The target was an archaeal orotate phosphoribosyltransferase.

Target sequence: MINPYENSIKNYVSIMLIQIKALKIKDESEDPFTYTSGNKGPIYVDNRKIISYPIFKNVIASFFAHILEFEIKEDITCIIGGETAGMSFAEHLADLLNKIYFYVRKQIKGYGIKSRLVGDLNMLKGKAVLIEDLITDGRSKISFIEGIRDNIECNHTLVVFDREQGGAAKLKKMGVTLHSLTTLKDTLKIGKEHNFFNSETYDYVQEYLQDPKSWSEKRNFEWFD

Starting nanobody, numbered sequentially along the chain: QVQLQESGGGLVQAGGSLRLSCAASGRTFSIYTMGWFRQAPGKEREFVAAVEVDDGRTYNADSVKGRFTISRDNAKNTVSLQMNSLKPEDTAVYYCAANEGEETLRDEWDYWGQGTQVTVSS

All structures and effects on binding here were computed, and none was measured.

With T28H in the binder's CDR1, binding was predicted to be better. The threonine had only grazed target K109, and the histidine lay loosely by target T84 and Y103. Binder F29 lost its packing on target E83, while binder S30 gained packing on target E83 and K106 and a backbone hydrogen bond to target T84. The benefit probably came from this resettling of the loop. The variant became the template.

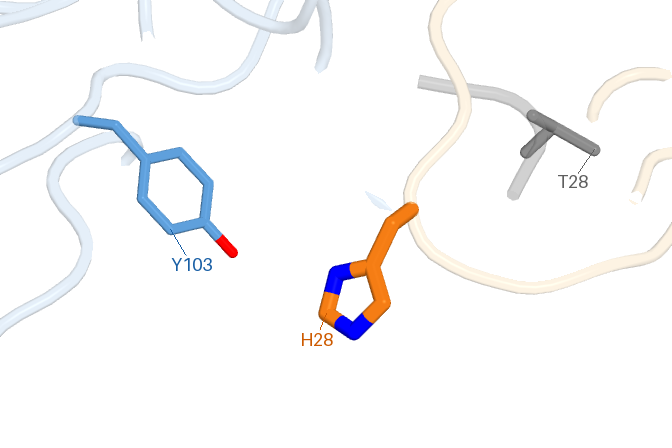
T28H near target Y103, with the old side chain gray (overlaid on the new pose), the new one orange and target residues blue. The close-ups each come from a single predicted structure, whose polar contacts are dashed; some don't hold up in repeat predictions, and the text doesn't count them.

As for H28L, the binder ended up with worse predicted binding. The leucine sat loosely by target I108 and Y111, away from the histidine's neighbors. Binder N77 gained a hydrogen bond to target Y111, but the contacts S30 had just acquired disappeared. A flat, polar ring seemed to seat the loop better than a branched side chain, and H28 stayed.

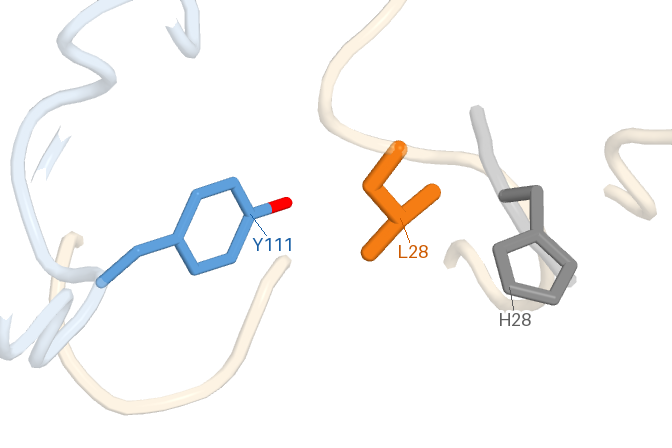
H28L near target Y111, with the old binder overlaid on the new pose.

The F29L form was modelled to grip the target more tightly. Neither side chain made much contact at this CDR1 position, but with leucine, neighboring H28 hydrogen-bonded to target E83 and packed on target Y103. Binder S30 now bonded to the backbone of target T84, although it and binder V53 stopped packing on target K106. Dropping the bulky ring may have let the loop settle closer. F29L joined the template.

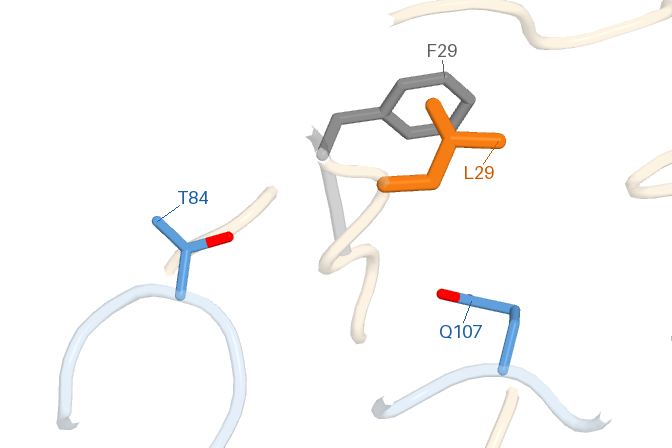
F29L with target T84 and Q107.

Against Y59I in CDR2, the template was predicted to be by far the better binder. Isoleucine still packed on target T36 and S37, as tyrosine had. Over in CDR1, however, H28 lost target E83 and Y103, and S30 lost a hydrogen bond to the E83 backbone. The broad tyrosine may have helped orient the whole binder, though the local contacts did not explain so large a loss. Y59 was kept.

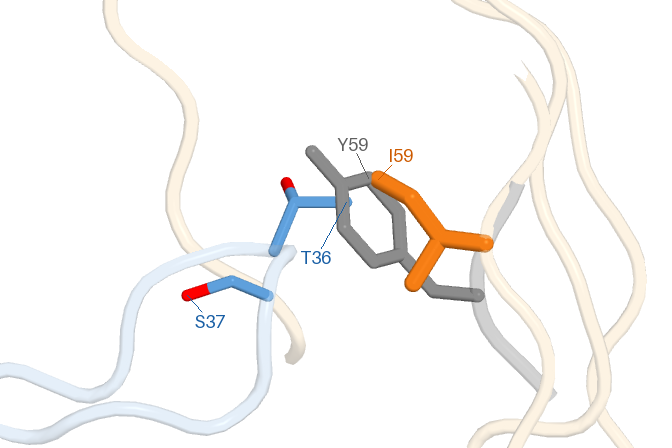
Y59I with target T36 and S37.

With Y32H+Y59L, in CDR1 and CDR2, binding was expected to be much poorer. Histidine kept the tyrosine's packing on target K106 but not on S140, and leucine touched target S37 but no longer T36. Binder W109 picked up T36, while binder S30 and D54 lost packing on target T84 and S140, respectively. Both smaller side chains covered less surface, but their effects could not be separated. Neither was adopted.

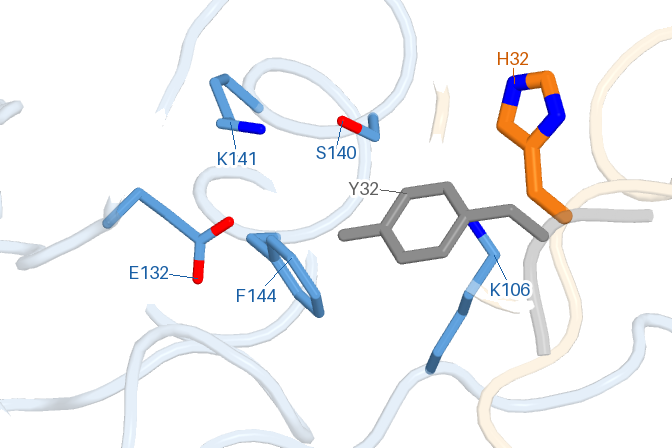
Y32H with target K106, E132, S140, K141 and F144.

As for E102N in CDR3, modelled binding ended up far worse. The glutamate had formed a salt bridge with target K141, hydrogen-bonded to the side chain and backbone of target T136, and packed on T136 and L134. The shorter, neutral asparagine kept only L134. That network evidently outweighed any repulsion from the nearby target acids E132 and D133, and E102 remained.

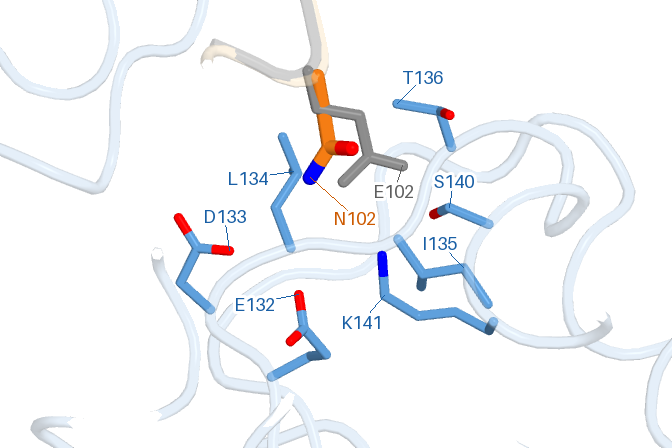
E102N with target E132 through T136, S140 and K141.

The E103Y form was predicted to hold the target less tightly. This CDR3 glutamate had made a salt bridge with target R163 and a hydrogen bond to the backbone of target V45. Tyrosine packed on target Y44, V45 and L134 but made neither polar bond, and binder D54 came off target S140. Hydrophobic contact apparently could not substitute for a well-paired charge, so the template was unchanged.

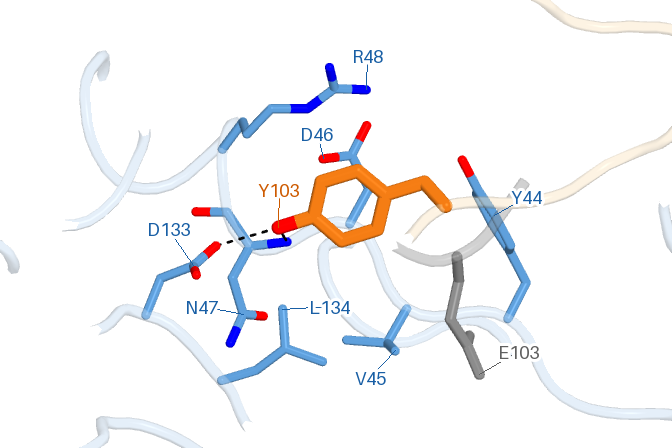
E103Y with target Y44 through R48, D133 and L134.

Set against I31Y+Y59F, in CDR1 and CDR2, the template remained the better binder in the model. Binder I31 had made a backbone hydrogen bond to target Q107, whereas Y31 bonded to target E83 and packed on E83 and K106. F59 kept target T36 and S37. The pose shifted, adding hydrogen bonds from binder R27 and E100 to target T84 and from binder R106 to the target Y35 backbone, but H28 again lost E83 and Y103. Either the added bulk at 31 or the missing hydroxyl at 59 could have been responsible, and both replacements were dropped.

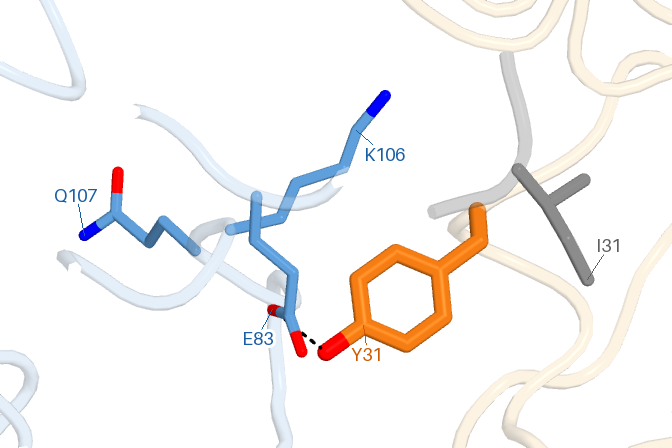
I31Y with target E83, K106 and Q107.

With V53P in CDR2, predicted binding was poorer. Valine had brushed target Q107, and proline only brushed target K106. The binder shifted, giving its E100 a hydrogen bond to target T84 but breaking the hold of H28 and S30 on the target's E83 region. Proline restricts the backbone and may have reshaped the loop. V53 stayed.

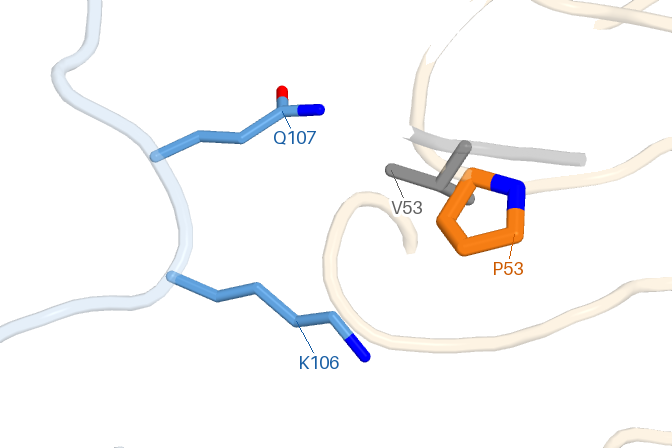
V53P with target K106 and Q107.

As for L29H, the binder came out worse in computed binding. Like leucine, histidine made only slight contact with target E83 and K106. Binder S30 gained a hydrogen bond to target T84 but lost its bond to the E83 backbone, and H28 lost target E83 and Y103. Leucine had now outdone both phenylalanine and histidine, suggesting that a ring here hindered the neighbors' fit. L29 was retained.

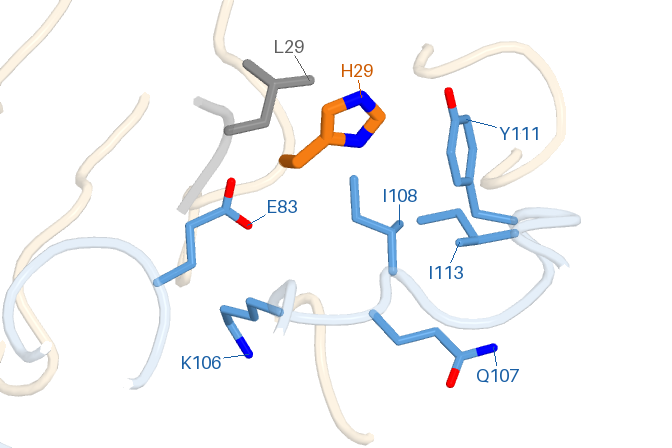
L29H with target E83, K106, Q107, I108, Y111 and I113.

The R106H form had a far weaker predicted grip. In the template, this CDR3 arginine paired backbone to backbone with target T34, packed on T34 and T36, and hydrogen-bonded to the T36 backbone. Histidine kept the T34 contacts but lost T36, probably because it lacked arginine's reach. It was not carried forward.

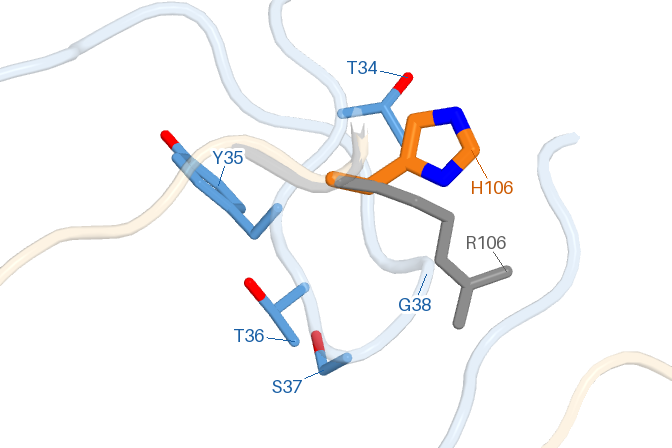
R106H with target T34 through G38.

Next to R106P, the template was predicted to be much the better binder. The variant gave no reliable pose, so its contacts could not be read. Proline has neither a long side chain nor a backbone NH, and would be expected to disrupt both the T36 contacts and the pairing with the target strand at T34. Binder R106 stayed.

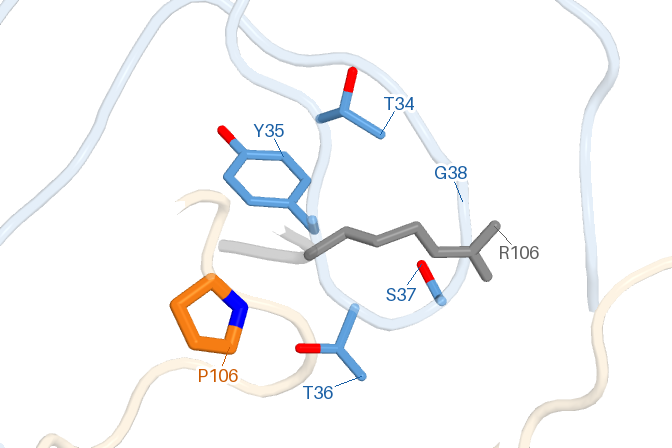
R106P, laid onto the template's pose, with target T34 through G38.

With S30G+N99D, in CDR1 and CDR3, binding was predicted to be better. Serine had packed on target T84 and hydrogen-bonded to the backbone of E83 and T84, while glycine bonded to T84 through its own backbone. Binder N99 had no steady contact, and the aspartate lay at the edge of contact with target R48. Glycine's flexibility may have eased the fit, or the new negative charge may have suited the arginine, but neither was tested alone. Both entered the template.

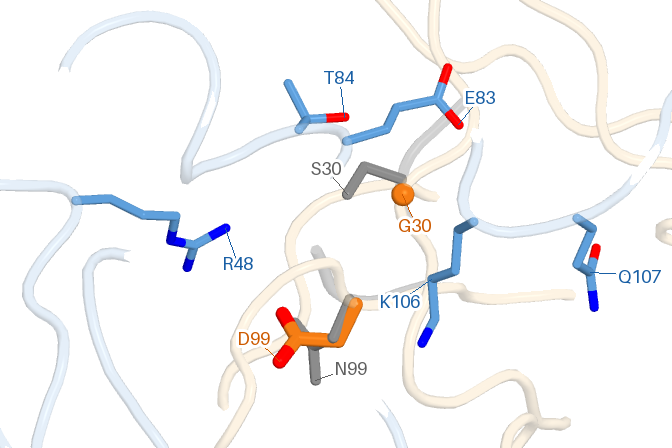
S30G+N99D with target R48, E83, T84, K106 and Q107.

As for I31R in CDR1, expected binding ended up far worse. Isoleucine had hardly touched target K106. Arginine formed a salt bridge with target E83, a hydrogen bond to T84 and a backbone bond to K106, and CDR3 gained contacts with target T136 and S140. Yet binder H28 lost target E83 and M87. Like the tyrosine tried here, arginine seemed to compete with H28 for E83, so even a new salt bridge did not pay. I31 was kept.

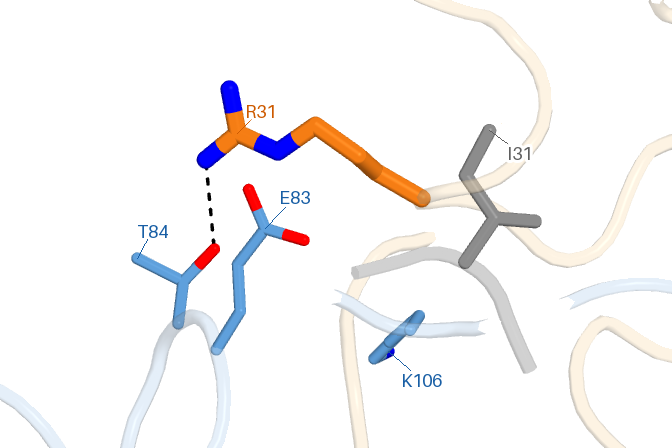
I31R with target E83, T84 and K106.

The D54E+T104V form, altered in CDR2 and CDR3, was modelled to grip far less tightly. Binder D54 had formed a salt bridge with target K106 and packed on R139 and S140, whereas the longer glutamate only hydrogen-bonded to target S143. V104 preserved the threonine's backbone bonds to target T36. Binder E52 and E102 gained bonds to target R139 and S140, respectively, but H28 lost E83 and M87. The contacts pointed toward position 54, although the two replacements were not separated. Neither was kept.

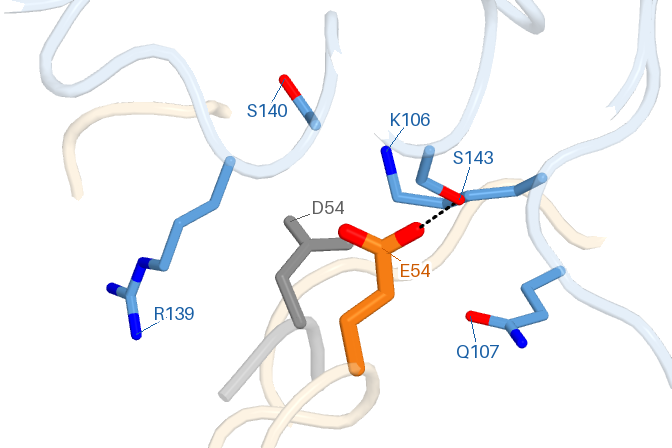
D54E with target K106, Q107, R139, S140 and S143.

Compared with G101D in CDR3, the template was by far the better predicted binder. The glycine had lain just within reach of target R48, but with aspartate no dependable pose emerged. The loop may have needed glycine's small size or flexibility, or may not have tolerated another charge in an already acidic stretch. G101 stayed.

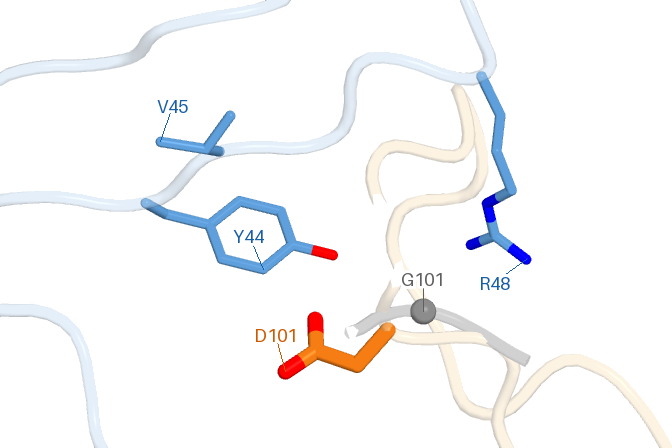
G101D, laid onto the template's pose, with target Y44, V45 and R48.

The best design carried T28H+F29L+S30G+N99D. It was predicted to bind far better than the starting nanobody, with a confidently modelled interface.

Final sequence: QVQLQESGGGLVQAGGSLRLSCAASGRHLGIYTMGWFRQAPGKEREFVAAVEVDDGRTYNADSVKGRFTISRDNAKNTVSLQMNSLKPEDTAVYYCAADEGEETLRDEWDYWGQGTQVTVSS

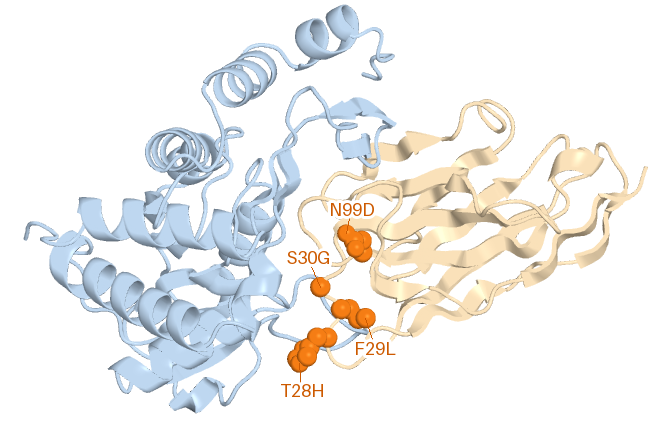
The final complex, with the target pale blue, the binder pale orange and side chains that differ from the start as orange spheres.

For this target, the predictions favored acidic binder residues paired with basic target ones. In CDR3, glutamates at 102 and 103 met target K141 and R163 and added hydrogen bonds. In CDR2, aspartate at 54 met target K106. Binder D55 with target R139 and binder D110 with target R48 followed the same pattern, though neither was varied. Binder residues 104 to 106 lay along target F33 to T36, with L105 against aromatic side chains and a long arginine preferred at 106. Tyrosine at 59 fared best against target T36 and S37.

In CDR1, the predictions favored histidine at 28, placed against target E83, M87 and Y103, and leucine at 29. Glycine at 30 and aspartate at 99 were favored as a pair. They argued against shortening the side chains at 102 or 106, losing the charge at 103, placing proline at 53 or 106, giving up G101 for aspartate, or adding bulk at 31. New contacts did not rescue any variant that pulled H28 away from target E83.